A binder for this STAS domain-containing protein from Janibacter faces two kinds of chemistry at one site. Much of the surface is helical and nonpolar, with alanines and valines that offer only shallow relief, while beside them sit arginines whose charges need either water or a polar partner.

The target sequence, which may be one domain of the protein, is: MTALTPVGGVGATRVRVHVPFDLRHSADLRQGFVTAIREGSELLVDISDSTVVDQVGFATLVGAHARAARAGRRLRFTGADERTTRLLRRAGLVRLLEDAPAPSRLRPSLAV

The starting binder is a nanobody (VHH): EVQLLESGGGEVQPGGSLRLSCAASGFTFSNYLMSWYRQAPGKQREWVSVITNGGTAGYAESVKGRFTISRDNAKNTLYLQMSSLRAEDTAVYYCAKFDFGYIRDDLDLDIYWGQGTLVTVKP

A model of the two together, with the target as the first chain:
Amino acid sequence: MTALTPVGGVGATRVRVHVPFDLRHSADLRQGFVTAIREGSELLVDISDSTVVDQVGFATLVGAHARAARAGRRLRFTGADERTTRLLRRAGLVRLLEDAPAPSRLRPSLAV
Amino acid sequence: EVQLLESGGGEVQPGGSLRLSCAASGFTFSNYLMSWYRQAPGKQREWVSVITNGGTAGYAESVKGRFTISRDNAKNTLYLQMSSLRAEDTAVYYCAKFDFGYIRDDLDLDIYWGQGTLVTVKP
Repeated sequence: MTALTPVGGVGATRVRVHVPFDLRHSADLRQGFVTAIREGSELLVDISDSTVVDQVGFATLVGAHARAARAGRRLRFTGADERTTRLLRRAGLVRLLEDAPAPSRLRPSLAV
Repeated sequence: EVQLLESGGGEVQPGGSLRLSCAASGFTFSNYLMSWYRQAPGKQREWVSVITNGGTAGYAESVKGRFTISRDNAKNTLYLQMSSLRAEDTAVYYCAKFDFGYIRDDLDLDIYWGQGTLVTVKP
């Protein structure tokens, strides 16, 4: 079972994560993101079947976004659970989620 | 005991450059994701940049292309090179370490902050 698998979609590369973000899976996750980031211009990462379990997992999630940005690709996460969303909010990193609002909006939109 | 000591702030003209440093101690620096935040007068503290323990960096959109985060794991030091500074970059800049733990068996996050260093971009 690979950590990430493609999901069909028009106009955007989409992958699904099948393992938790934790120390045990971090190498497989990083390799999966390296492979996925080489394809297409956008990457939507579905984490609805996953969660952040530990510090190494959190760093792996943030590192994937940062790696994509260095490669000139937009990477967003969709389907984050309440724990992952809370951790990102406390870190001031909710913009890594799919629906980061434009800075000029009066109120951020949560709908996509 | 975790300690984060920022330095390098000061006054600078618009378009100028500054290099901020953060000396870290009390933890194994090379194992941690590190970050810079800033707080302008009357505003909430906001994230500026993050760097993984492997050196992969991310930036807030407002600073992308102008700021560079880096780290020297041998010296336990985090850096922020700022260039093309603007009046809106005026803020106290904080070095931050993410501290993970478990509360009621759920993963949680606190942030250890330094004392901050003031950057003032003159009008």

Residues are numbered sequentially along each chain, without an antibody numbering scheme. All structures and changes in binding here are predictions, not measurements.

At the start, the nanobody's CDR1 and CDR2 lie along the target helix that carries Gln55, Ala59, Val62 and Ala66. Framework residues Tyr37 and Trp47 meet the target around Ala91 and Leu93. CDR3 covers target Phe58 with two phenylalanines and pairs two aspartates with target Arg83, Arg86 and Arg90.

The first candidate carries G58I in CDR2, and the modelled interaction gets much stronger. Glycine only grazes target Ala66, whereas isoleucine packs against both His65 and Ala66. The likely gain is the burial of helix surface that glycine, having no side chain, leaves open. This candidate becomes the running best.

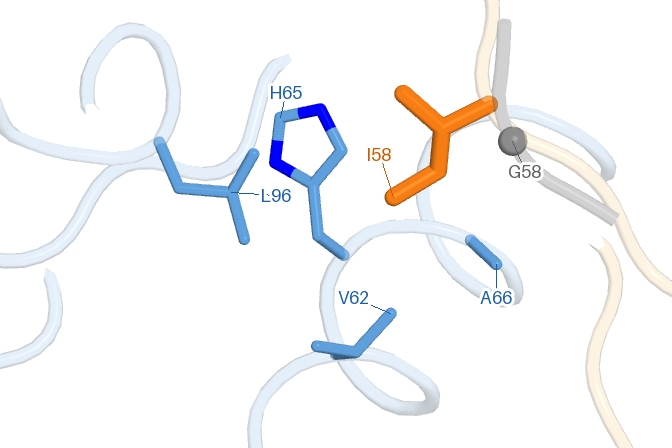
G58I is shown with the old residue in gray, the new one in orange, and target Val62, His65, Ala66 and Leu96 in blue. In every panel, a dashed line is a polar contact in that particular model; the text goes by what most predictions agree on, which may be fewer bonds.

With F100N in CDR3, the nanobody is far less likely to bind, by the model. Phe100 rests against target Gln55 and Phe58, and the asparagine variant cannot be placed reliably on the target. A small polar amide is presumably a poor replacement for a broad ring next to an aromatic partner.

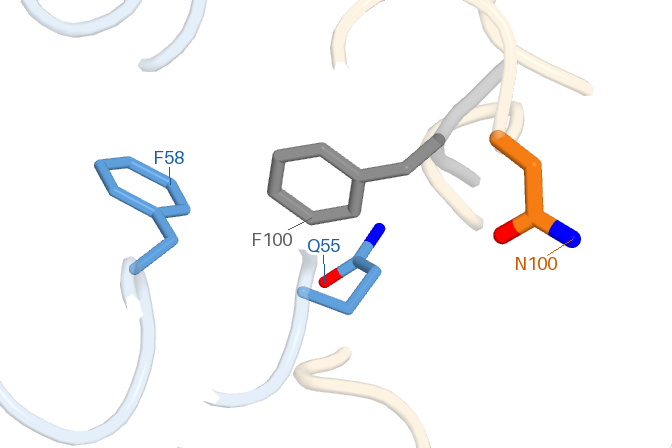
F100N is shown beside target Gln55 and Phe58.

I58V shortens the CDR2 side chain by one carbon, and the modelled interaction gets weaker. Valine keeps target Ala66 and touches Val62, but gives up His65. Both side chains are nonpolar and branched, so isoleucine's extra reach probably makes the difference.

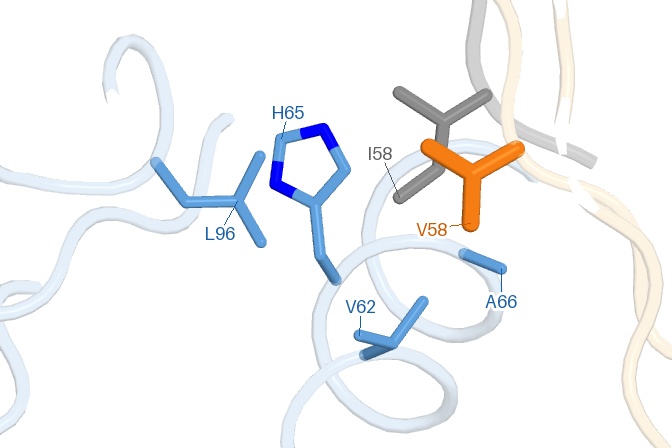
I58V is shown with target Val62, His65, Ala66 and Leu96.

The next candidate combines I58F in CDR2 with L109V and I111V in CDR3, and by the model it is much less likely to bind. In the running best, Ile58 lies on target His65 and Ala66, Leu109 lies on target Leu87 and Arg90, and Ile111 brushes that same arginine. The variant has no dependable pose. The ring may crowd the helix, or the valines may fall short, but the effects cannot be separated.

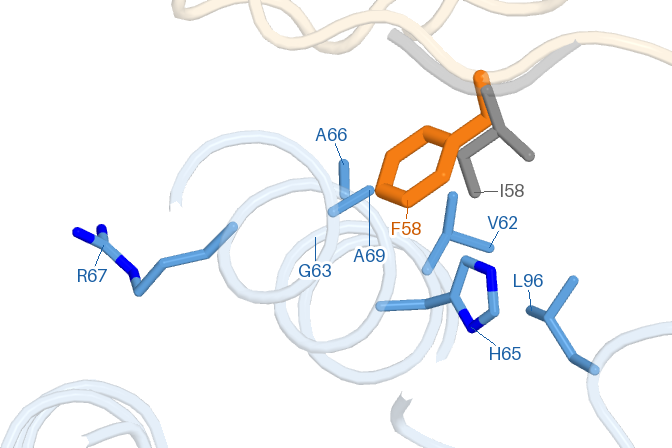
I58F is overlaid on the earlier pose, near target Val62, His65, Ala66 and Leu96.

L33S, T52F and L107I, one in each CDR, together weaken the modelled interaction. Leu33 covers target Phe58, Ala59 and Val62, while serine only skims Gln55. The new Phe52 reaches target Phe58 and Ala59, where threonine hardly met Gly63. Ile107 keeps the backbone hydrogen bond to target Arg86 and trades Val52 for Arg83. Elsewhere, binder Tyr32, Ile58 and Phe98 lose their respective contacts with target Gln55, His65 and Phe58. The added ring apparently fails to make up for the lost packing, though no single substitution can be blamed.

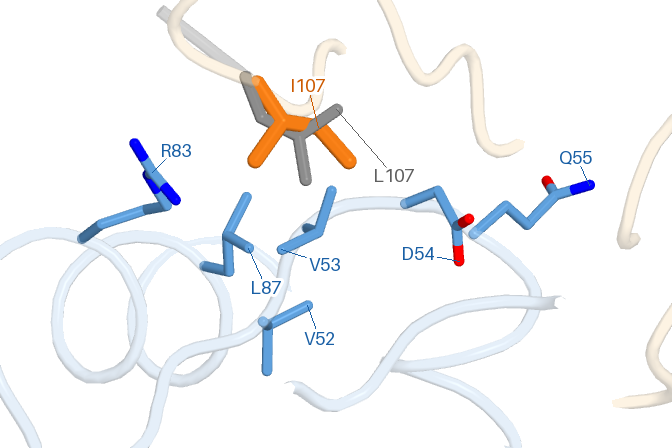
L107I is shown among target Val52, Val53, Asp54, Arg83 and Leu87.

L33P in CDR1 makes the modelled interaction much weaker. Leucine's packing on target Phe58, Ala59 and Val62 disappears, and proline finds no lasting contact in its place. Proline also restricts the backbone and lacks an amide hydrogen, so the cost may reflect local distortion as well as lost nonpolar cover.

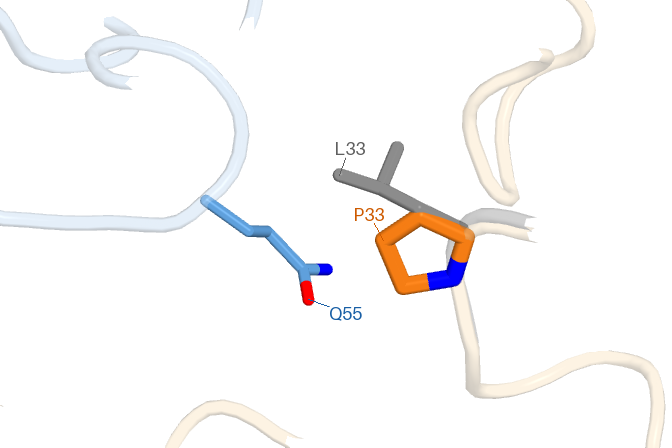
L33P is shown near target Gln55, with the old binder overlaid on the new pose.

A candidate with T52L and T56W in CDR2 and L109W in CDR3 is far less likely to bind, by the model. Beforehand, Thr52 lightly touches target Gly63, Thr56 sits against target Ala66 and Arg70, and Leu109 meets target Leu87 and Arg90. Afterwards, no trustworthy arrangement of the complex emerges. All three side chains grow, which makes crowding plausible without showing where it arises.

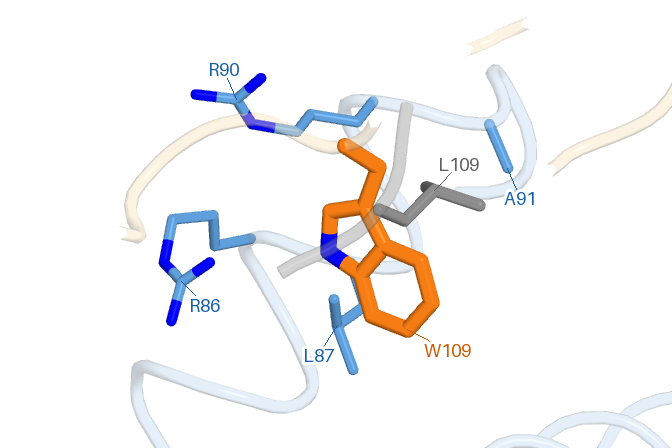
L109W is overlaid on the earlier pose, with target Arg86, Leu87, Arg90 and Ala91.

When L109T is made alone, the modelled interaction weakens sharply. The variant's placement is too uncertain to read contacts from, but the leucine it replaces packs on target Leu87 and Arg90. Arginine has a hydrocarbon stem that can serve as a packing surface, and threonine is probably too short and polar to cover this patch.

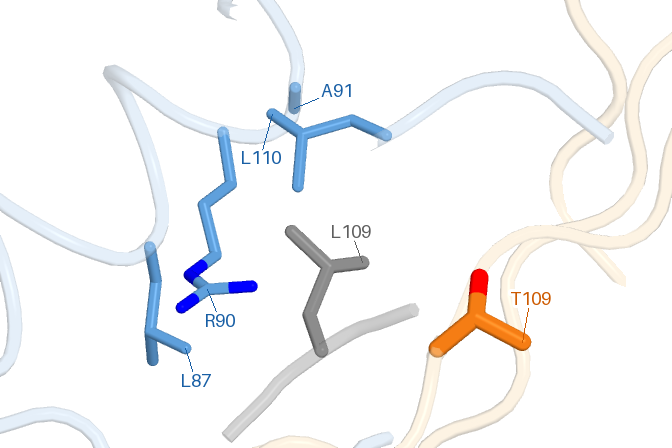
L109T is overlaid on the earlier pose, beside target Leu87, Arg90 and Ala91.

Y32F in CDR1, joined by D108R and I111A in CDR3, leaves the nanobody much less likely to bind, by the model. Phe32 meets target Gln55 as tyrosine does. Asp108's salt bridges to target Arg86 and Arg90 give way to a glancing contact with Leu87, and Ala111 has no consistent partner. Binder Tyr37 and Phe98 also lose packing, while Leu107 exchanges target Asp54 for Arg83. Placing a positive charge among arginines is the most natural suspect, although that substitution is not tested alone.

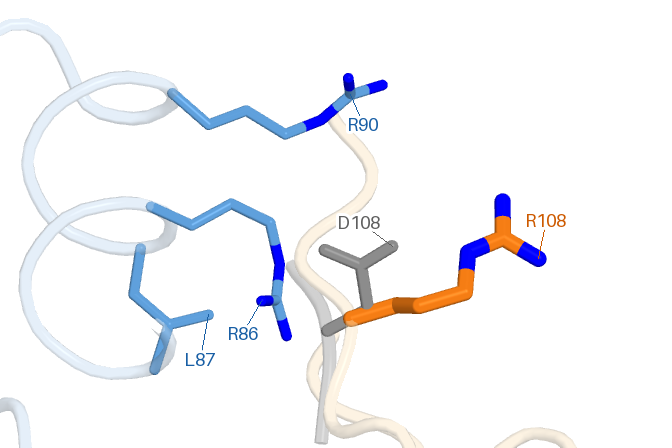
D108R is shown with target Arg86, Leu87 and Arg90.

I58E puts an acid into CDR2, and the modelled interaction gets weaker. Glutamate packs on target His65, hydrogen bonds to it and forms a salt bridge with Arg95, but lacks isoleucine's contact with Ala66. Binder Leu33, Thr52 and Leu107 gain contacts, and Tyr32 leaves target Gln55. These changes do not obviously explain a loss. Perhaps stripping water from the carboxylate costs more than its new partners return.

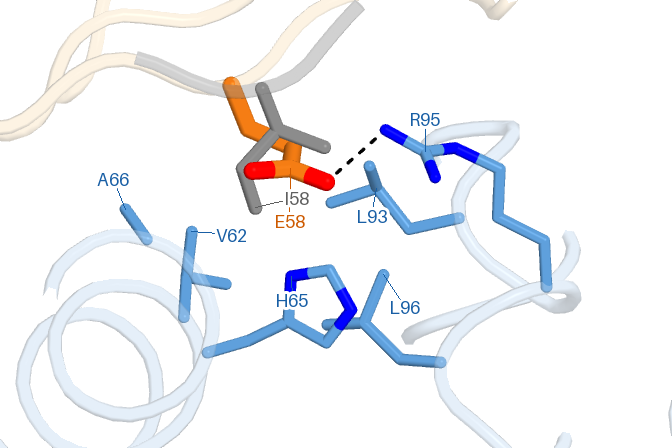
I58E is shown among target Val62, His65, Ala66 and Arg95.

Combining L33V in CDR1 with D106L and L109R in CDR3 greatly weakens the modelled interaction. No reliable pose results, so only the old contacts offer clues. The substitutions shorten the side chain over target Phe58, Ala59 and Val62, remove the acid paired with target Arg83 and Arg86, and introduce a positive charge where leucine met target Arg90. Any of these could contribute.

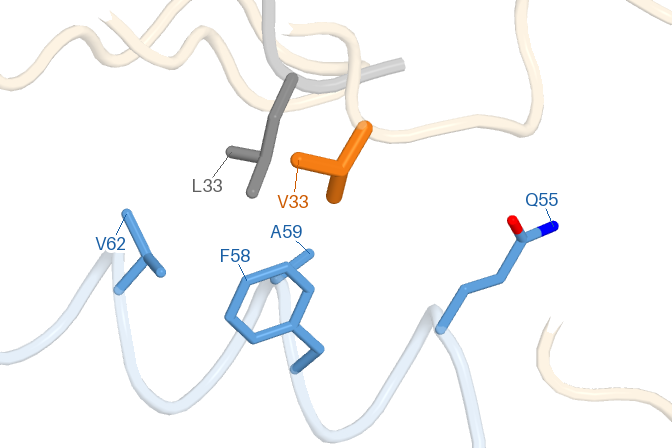
L33V is shown with target Gln55, Phe58, Ala59 and Val62.

By the model, the candidate with T52M in CDR2 is less likely to bind. Threonine scarcely reaches target Gly63, whereas methionine packs on Ala59 and Val62. However, framework Tyr37 loses its packing on target Ala91. The longer side chain may shift how the nanobody sits, though the contacts leave the cause unsettled.

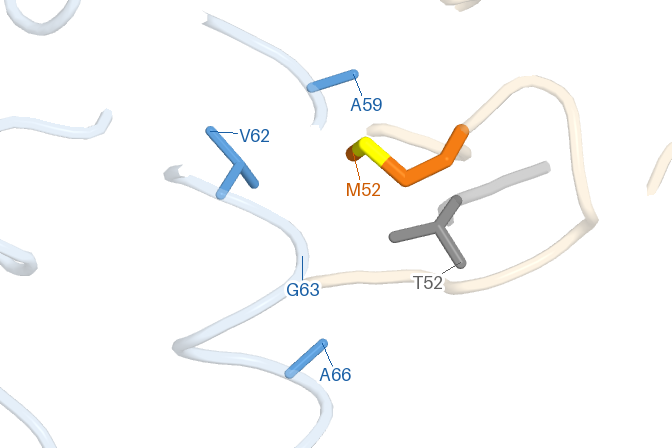
T52M is shown beside target Ala59, Val62, Gly63 and Ala66.

L109E adds an acid to CDR3, and the modelled interaction becomes far weaker. Although neighboring target Arg90 might seem to invite a salt bridge, the variant settles into no convincing pose. Taken with the threonine result, this suggests that position 109 needs leucine's nonpolar packing against target Leu87 and Arg90.

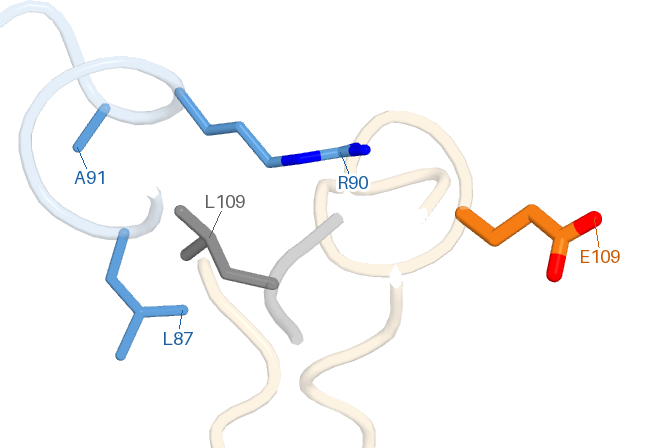
L109E is overlaid on the earlier pose, near target Leu87, Arg90 and Ala91.

T56D adds an acid to CDR2, and the nanobody is more likely to bind, by the model. Threonine packs on target Ala66 and Arg70, while aspartate rests on Gly63 and forms a salt bridge with Arg70. That charge pairing is a plausible source of the gain. Binder Leu33 also picks up target Gln55, and Thr52 picks up target Ala59 and Val62, while binder Tyr32 and Tyr37 lose packing. This candidate, carrying G58I and T56D, becomes the running best.

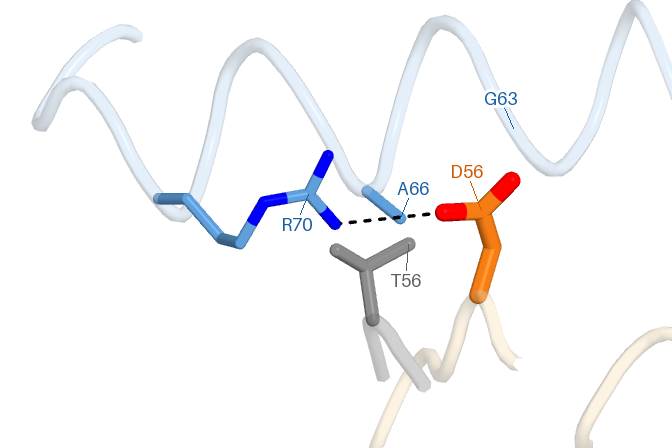
T56D is shown with target Gly63, Ala66 and Arg70.

With D108E in CDR3, the modelled interaction stays about the same. In the running best, Asp108 forms a salt bridge with target Arg86, and glutamate does likewise. Charge seems to matter more than length here, and the running best is unchanged.

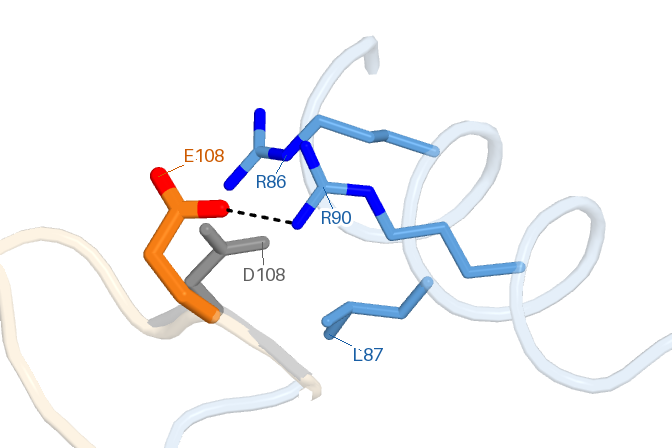
D108E is shown beside target Arg86, Leu87 and Arg90.

N53P in CDR2, together with F98W and D108E in CDR3, makes the modelled interaction stronger. Tryptophan keeps phenylalanine's contacts with target Phe58 and Ala91 and extends to Leu93. Pro53 grazes target Ala59, as asparagine did, and also Gln55, while Glu108 keeps the bridge to target Arg86. Binder Tyr37, Leu107 and Ile111 gain packing, whereas Leu33 and Val50 lose target Phe58 and Leu93, respectively. The larger ring is an appealing explanation, since D108E alone changes little, but proline could also help by stiffening CDR2. All three substitutions are carried forward.

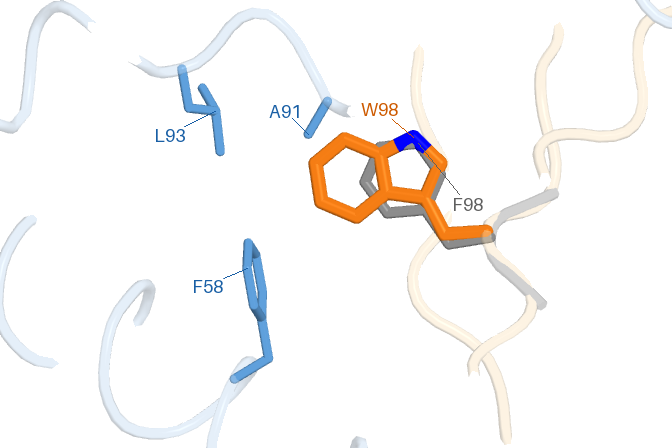
F98W is shown with target Phe58, Ala91 and Leu93.

The best design overall carries N53P, T56D, G58I, F98W and D108E, and by the model it is far more likely to bind than the start. Its interface is predicted with confidence, and its sequence is: EVQLLESGGGEVQPGGSLRLSCAASGFTFSNYLMSWYRQAPGKQREWVSVITPGGDAIYAESVKGRFTISRDNAKNTLYLQMSSLRAEDTAVYYCAKWDFGYIRDDLELDIYWGQGTLVTVKP

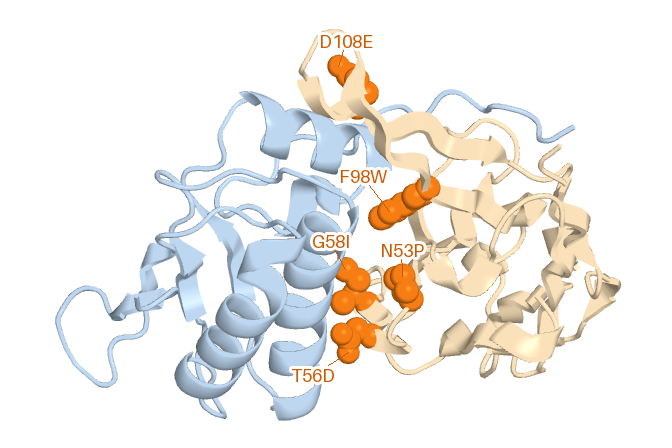
The final complex is shown with the target in pale blue, the binder in pale orange and the side chains that differ from the start as orange spheres.

Against this target, the predictions favor well-fitted nonpolar side chains flanked by acids. On the binder, that means isoleucine at 58 against target His65 and Ala66, phenylalanine at 100 against target Gln55 and Phe58, leucine at 33 over target Ala59, and leucine at 109 against target Arg90. Tryptophan at 98 is favored in the company of proline at 53. Aspartate at 56 suits target Arg70, and either acid at 108 suits target Arg86. Binder Asp106 pairs with target Arg83 and Arg86, and Leu107 covers the target loop around Val53, though neither is varied alone.

The predictions disfavor polar replacements at binder positions 100 and 109, proline at 33, valine or glutamate at 58, and methionine at 52. With less certainty, they also argue against arginine at 108 or 109. An added acid appears to help where it replaces a small polar residue near a target arginine, and to hurt where it displaces a well-packed nonpolar one.